Client: What is the target, and where is the site?

Consultant: It is a HEAT repeat protein from Bacteroidota. The site is mostly helical, with acidic side chains surrounding exposed methionine, tryptophan and phenylalanine. Every structure and binding effect here is a computed prediction, not an experimental finding.

Client: The target's sequence is: MSDFVYFWGDTMARKSKKIPEPLDLSVEARWIRETLGDYGRSTDFLSVVDEWAVLPERIKGLVDLAVSGDVHPFPQYASHLLLHVARKNPEGVAIHHDQLLDGVLSTENTSVKRNGLGALLCLPLQPYREGDLLDWLFKVLQNPASQPGLISYSVRKLADFVKVYPELKEEVIMALEWRADMTGDSGLMVLGRFLTKSGRK

The starting binder, a nanobody, is: QVQLVESGGGLVQAGGSLRLSCAASGFTDDAWLEAWYRQAPGKEREWVAAIYVDNGKTKYADSVKGRFTISRDNAKNTVYLQMNSLKPEDTAVYYCYVRDNGRYWGQGTQVTVSA

Consultant: Numbering runs sequentially along each chain, with no antibody scheme. Residues we discuss from 130 upward are the target's; lower numbers are the nanobody's.

Client: The first trial pairs Arg99→Tyr with Arg103→Thr in CDR3. Is that a gain in affinity?

Consultant: No, predicted affinity falls. Arg99 starts out salt-bridged to Asp135 and Glu171 and resting against Phe138, while Arg103 only grazes the target. The variant finds no reliable pose. Losing positive charge beside these acids may explain it, but neither mutation is isolated.

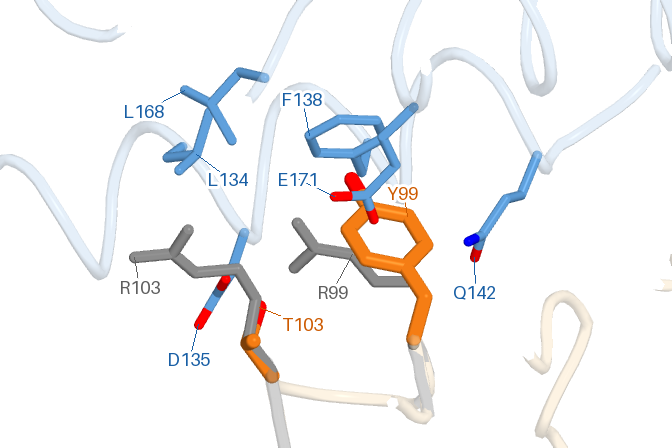
Arg99→Tyr and Arg103→Thr overlaid on the earlier pose near Asp135, Phe138 and Glu171, with old side chains gray, new ones orange and target residues blue. Here and below, any dashes link polar atoms that lie close in one sampled model; the description keeps to bonds found in a majority of the models.

Client: Is the variant with Trp32→Val and Tyr97→Lys worse at binding than the running best?

Consultant: Yes, it is predicted to be worse. In CDR1, Trp32 lies against Gln142, Ala175 and Trp178; in CDR3, Tyr97 hydrogen-bonds to Glu171. With both rings gone the placement is uncertain, and either mutation could be responsible.

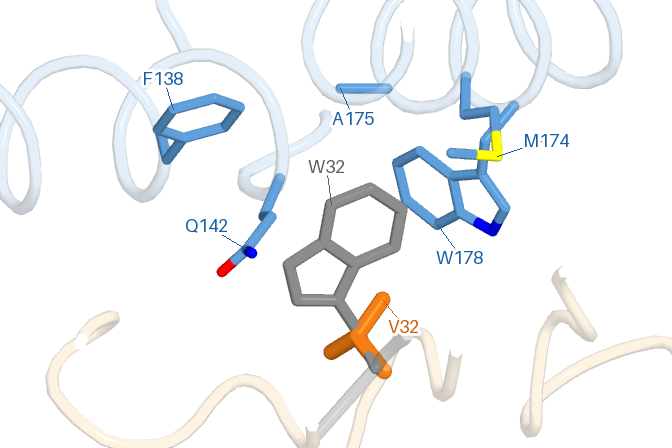
Trp32→Val overlaid on the earlier pose near Gln142, Ala175 and Trp178.

Client: Does the Arg103→Leu variant bind more tightly?

Consultant: No, about as tightly in the model. Leucine settles against Tyr165 and the pose shifts, while Asp54 loses its hydrogen bond to Trp178. Gains and losses may cancel, and the starting design stays.

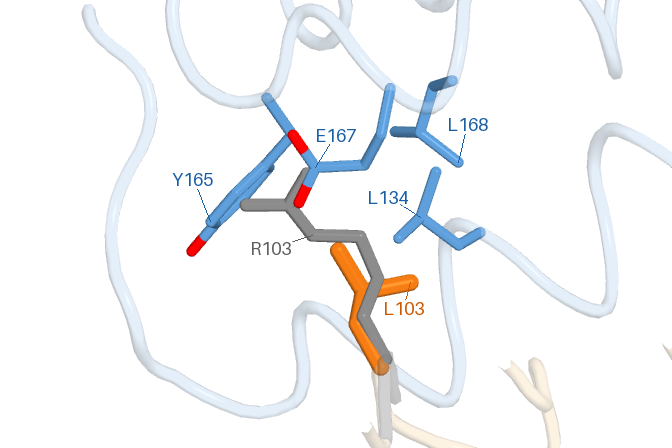
Arg103→Leu near Tyr165 and Leu168, with the old binder overlaid on the new pose.

Client: Tell me whether Leu33→Tyr, in CDR1, gains or loses affinity.

Consultant: It gains a great deal of predicted affinity and becomes the running best. Leucine touches Met174; tyrosine keeps that contact and reaches Glu171 too. Framework Tyr37 also gains a hydrogen bond to the Glu167 backbone. The larger ring probably fills the space along this helix better.

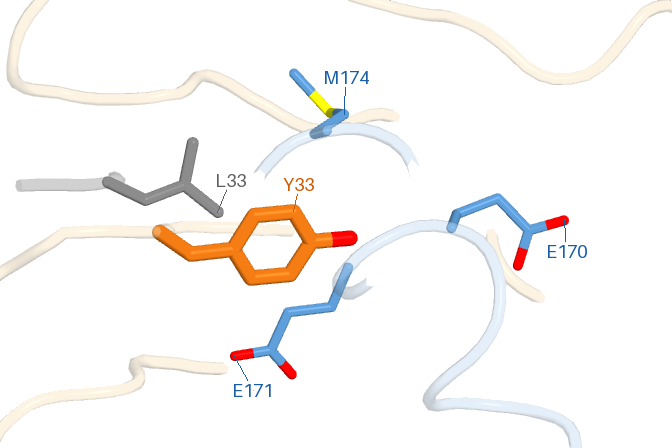
Leu33→Tyr beside Glu171 and Met174.

Client: Is binding impaired by Ala50→Leu with Tyr52→Met, in CDR2?

Consultant: Yes, severely, by prediction. Leu50 adds Glu171 to alanine's contact with Met174. Met52 keeps the tyrosine's contacts with Met174 and Trp178 but loses Ala175, and Trp32 loses a hydrogen bond to Gln142. Crowding around Met174 is one possible cause.

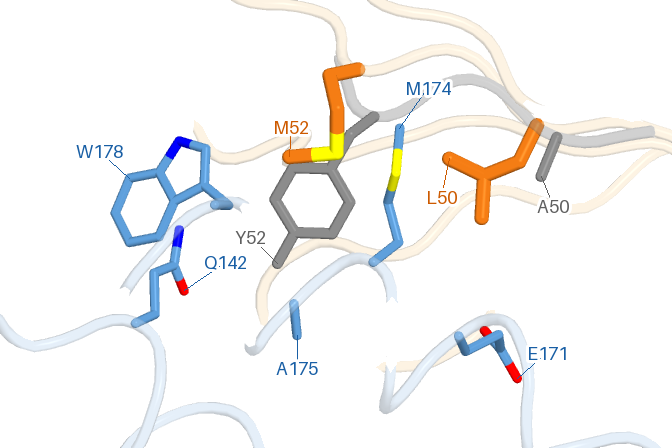
Ala50→Leu and Tyr52→Met near Glu171, Met174 and Trp178.

Client: Rate Ala50→Thr with Thr58→Lys as a modification.

Consultant: Very harmful to predicted binding. Ala50 sits against Met174, which Thr58 scarcely reaches, and the variant has no dependable pose. A branched side chain may not fit at 50, though Lys58 could contribute.

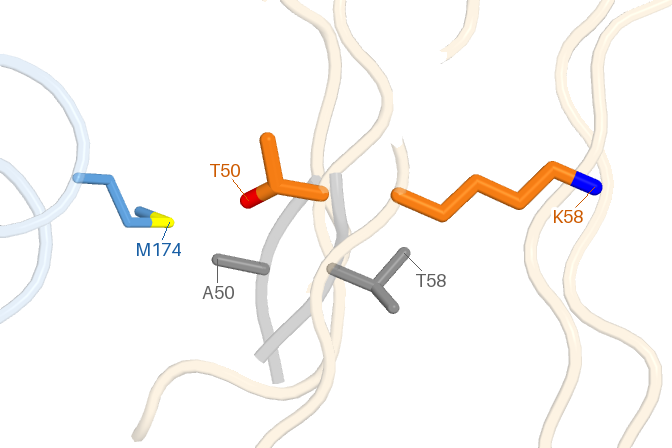
Ala50→Thr and Thr58→Lys near Met174.

Client: Does Tyr33→Arg with Ile51→Met bring a gain in affinity?

Consultant: No, predicted affinity drops sharply. Arg33 makes a salt bridge to Glu171 but gives up the ring's contact with Met174. Ile51 only brushes Met174, and methionine there holds no lasting contact. The new charge pair apparently cannot offset the lost packing.

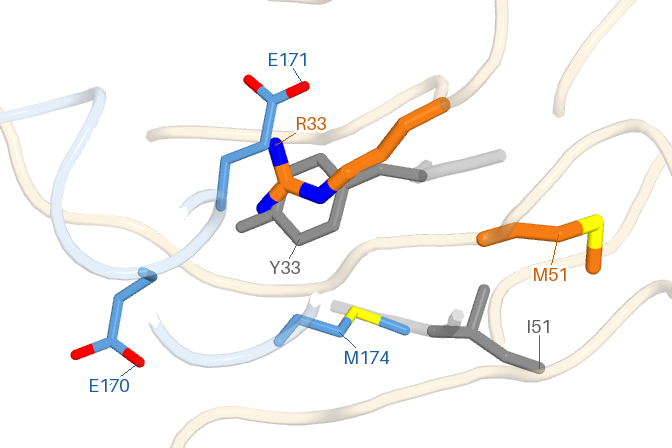
Tyr33→Arg and Ile51→Met near Glu171 and Met174.

Client: Is the Tyr52→Lys variant worse than the running best?

Consultant: Yes, the model has it binding worse. Tyrosine spans Met174, Ala175 and Trp178, whereas lysine touches only Trp178. The pose moves and Tyr37 leaves Glu167. A charged tip probably suits this nonpolar patch poorly.

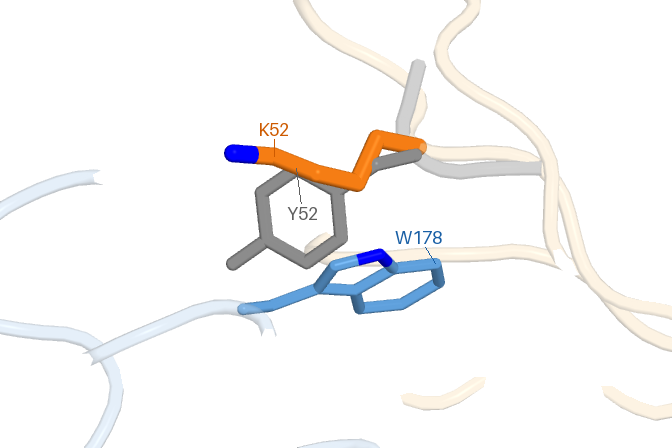
Tyr52→Lys beside Trp178, with the old binder overlaid on the new pose.

Client: With Lys59→Asp and Tyr97→Asp, does the nanobody bind more tightly?

Consultant: No, it is expected to bind far less tightly. Lys59 lies along Met174 and pairs with Glu177, while Tyr97 hydrogen-bonds to Glu171. No convincing pose emerges, plausibly because the aspartates face those glutamates and repel them.

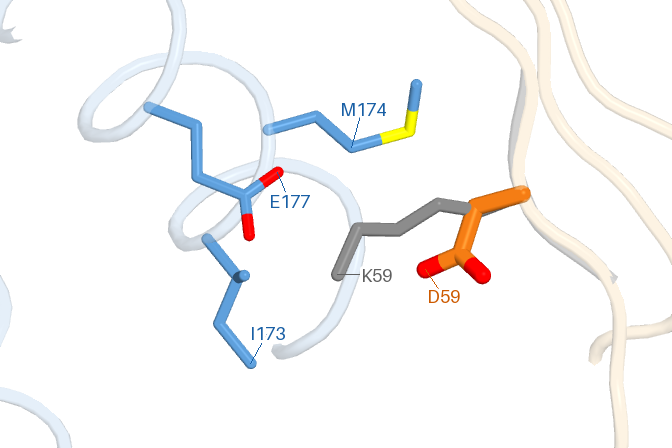
Lys59→Asp overlaid on the earlier pose near Met174 and Glu177.

Client: Does Lys57→Arg, in CDR2, gain or lose affinity?

Consultant: Neither; predicted affinity is about unchanged. Arginine keeps lysine's salt bridge to Asp181 and adds Glu177, but Asn101 loses a hydrogen bond to Lys139. Either positive side chain seems to serve, and lysine stays.

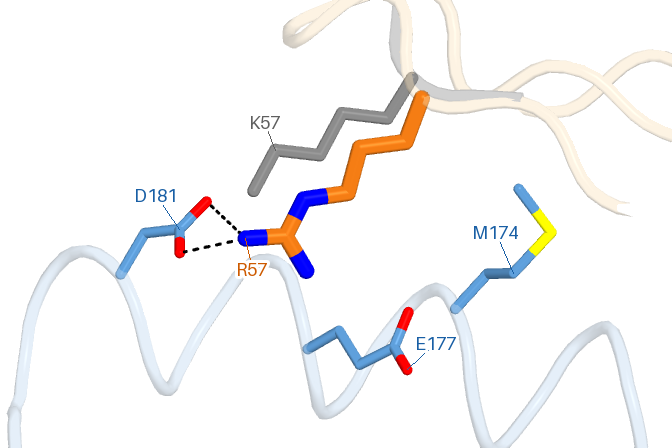
Lys57→Arg beside Glu177 and Asp181.

Client: Is binding impaired by Ala50→Leu alone?

Consultant: Yes, badly, in the prediction. Where alanine fits against Met174, leucine leaves the complex without a trustworthy pose. This mutation suffices to do harm, suggesting there is little spare room here.

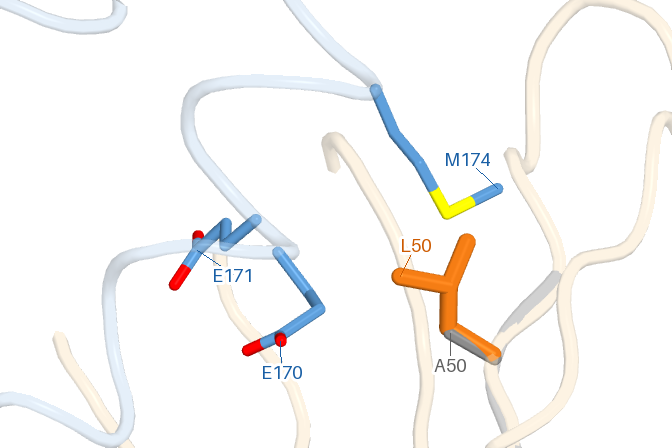
Ala50→Leu overlaid on the earlier pose near Glu171 and Met174.

Client: How do you rate Asn55→Val with Lys59→Val?

Consultant: Strongly harmful, the model says. Val55 loses asparagine's contact with Trp178. Val59 still touches Met174 but cannot form the salt bridge to Glu177. Trp32 and Asp54 lose hydrogen bonds too, so the damage extends beyond the mutated positions.

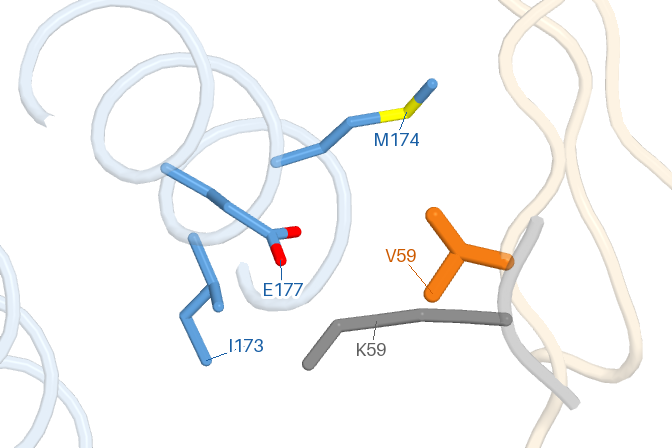
Lys59→Val near Met174 and Glu177.

Client: Is Tyr33→Arg by itself a gain-of-affinity mutation?

Consultant: No, it greatly reduces predicted affinity. The ring's packing on Glu171 and Met174 gives way to an unresolved pose. Even beside glutamates, this position appears to need a broad packing surface more than a positive charge.

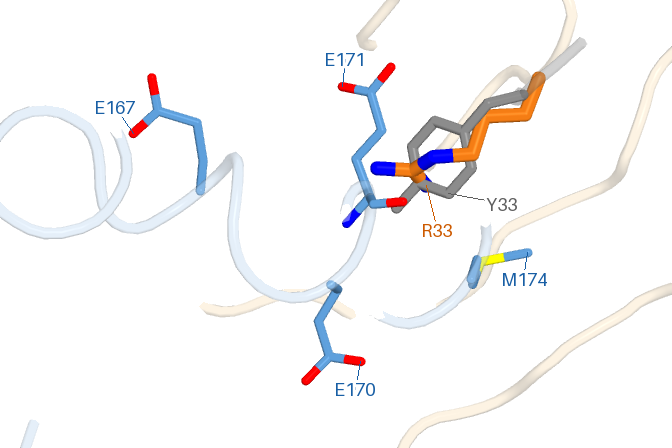
Tyr33→Arg near Glu170, Glu171 and Met174.

Client: Is the Tyr52→Ser variant a worse binder?

Consultant: Yes, computed binding is worse. Like lysine, serine keeps Trp178 but loses Met174 and Ala175, and the pose shifts. Their shared result suggests that nonpolar contact with Met174 matters here.

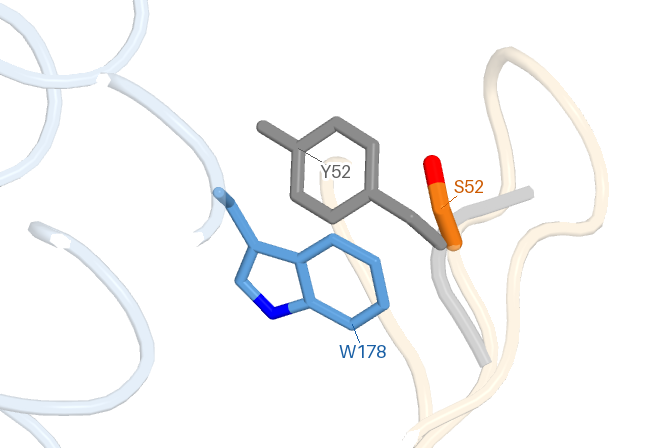
Tyr52→Ser beside Trp178, with the old binder overlaid on the new pose.

Client: Does the variant with Tyr33→Gly and Arg99→Ser bind more tightly?

Consultant: No, far less tightly by prediction. Glycine removes the ring against Glu171 and Met174, and serine cannot replace arginine's salt bridges or its packing on Leu134 and Phe138. No firm pose results, and the two effects cannot be separated.

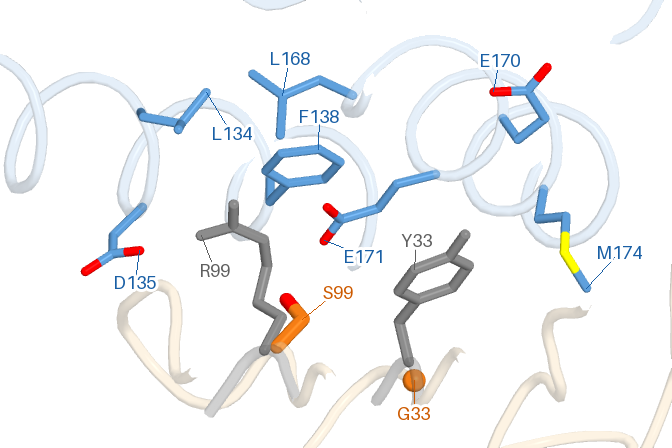
Tyr33→Gly and Arg99→Ser overlaid on the earlier pose near Asp135, Glu171 and Met174.

Client: Tell me whether Trp32→Gln with Tyr52→Leu gains or loses affinity.

Consultant: It gains predicted affinity and becomes the running best, keeping Tyr33. Position 32 leaves Gln142 and Trp178 to hydrogen-bond with Asp135. Leu52 gives up Ala175 and Trp178 but keeps nonpolar contact with Met174. Asp54 now pairs with Lys139, Asn55 hydrogen-bonds to Gln142, and Tyr97 loses its bond to Glu171. The smaller side chains may let the loops resettle, but the credit belongs to the pair.

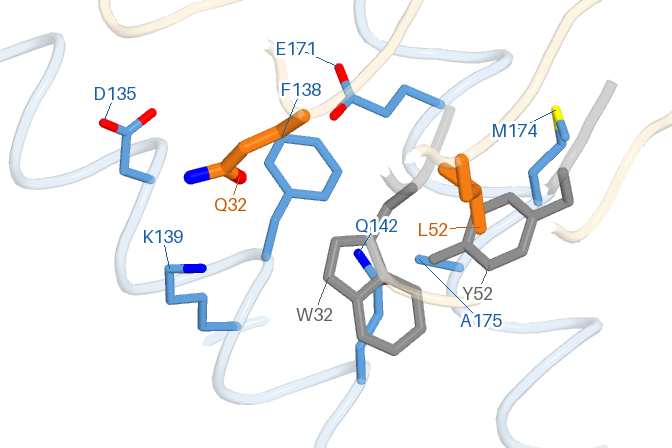
Trp32→Gln and Tyr52→Leu near Asp135, Gln142 and Met174.

Client: Is binding impaired by Tyr97→His?

Consultant: Yes, the predicted loss is large. Tyr97 now rests against Glu167, and with histidine the nanobody cannot be placed reliably. The smaller ring may offer too little support, though that contact hardly explains such a drop.

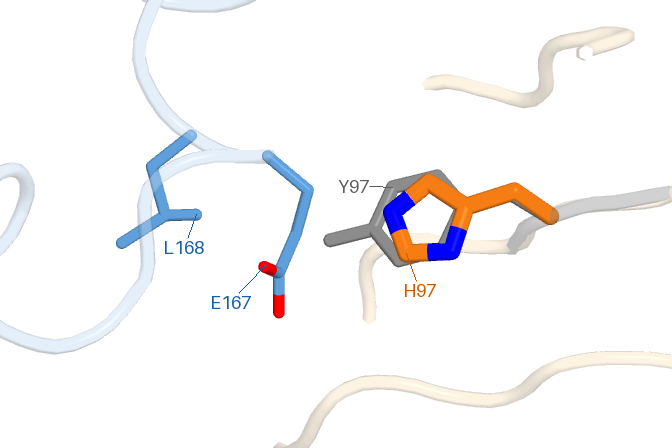
Tyr97→His overlaid on the earlier pose near Glu167 and Leu168.

Client: Rate Asn55→Val on its own.

Consultant: Neutral, most likely, going by the prediction. Valine keeps the Trp178 contact but drops the hydrogen bond to Gln142. The Asp54–Lys139 salt bridge also goes, while Leu52 gains Ala175. Asparagine stays. This hints that Lys59→Val drove the earlier pair's loss, although the background differs.

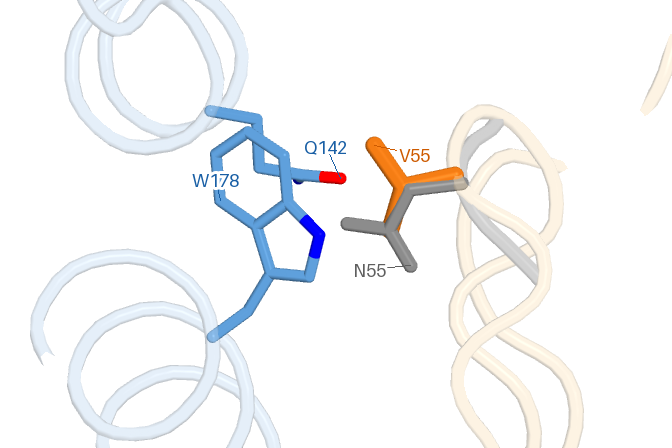
Asn55→Val near Gln142 and Trp178.

Client: Which design is best overall?

Consultant: The one carrying Leu33→Tyr, Trp32→Gln and Tyr52→Leu. It is predicted to bind far better than the start, with a confidently modelled interface.

Its sequence is: QVQLVESGGGLVQAGGSLRLSCAASGFTDDAQYEAWYRQAPGKEREWVAAILVDNGKTKYADSVKGRFTISRDNAKNTVYLQMNSLKPEDTAVYYCYVRDNGRYWGQGTQVTVSA

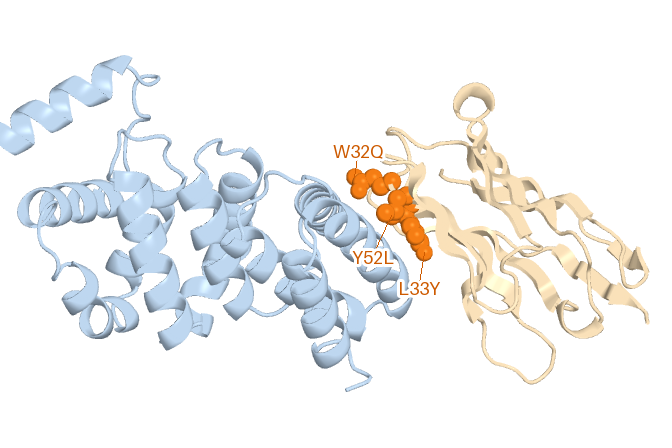
The final complex, with the target pale blue, the binder pale orange and side chains that differ from the start as orange spheres.

Client: So what does this target want from a binder?

Consultant: The predictions favor close packing along the helix bearing Glu171 and Met174: tyrosine at 33, a small alanine at 50 and a nonpolar side chain at 52, where leucine does best when paired with Gln32 bonding to Asp135. They also favor tyrosine at 97 against Glu167, where framework Tyr37 bonds to the backbone.

Around that core, they favor positive charges facing the acids: Arg99 toward Asp135 and Glu171, Lys59 toward Glu177, and lysine or arginine at 57 toward Asp181. The evidence for 59 and 99 comes from paired mutations. Positions 55 and 103 look more tolerant.

They disfavor extra bulk at 50, arginine at 33, lysine or serine at 52, histidine at 97 and, probably, acidic side chains facing the target's glutamates.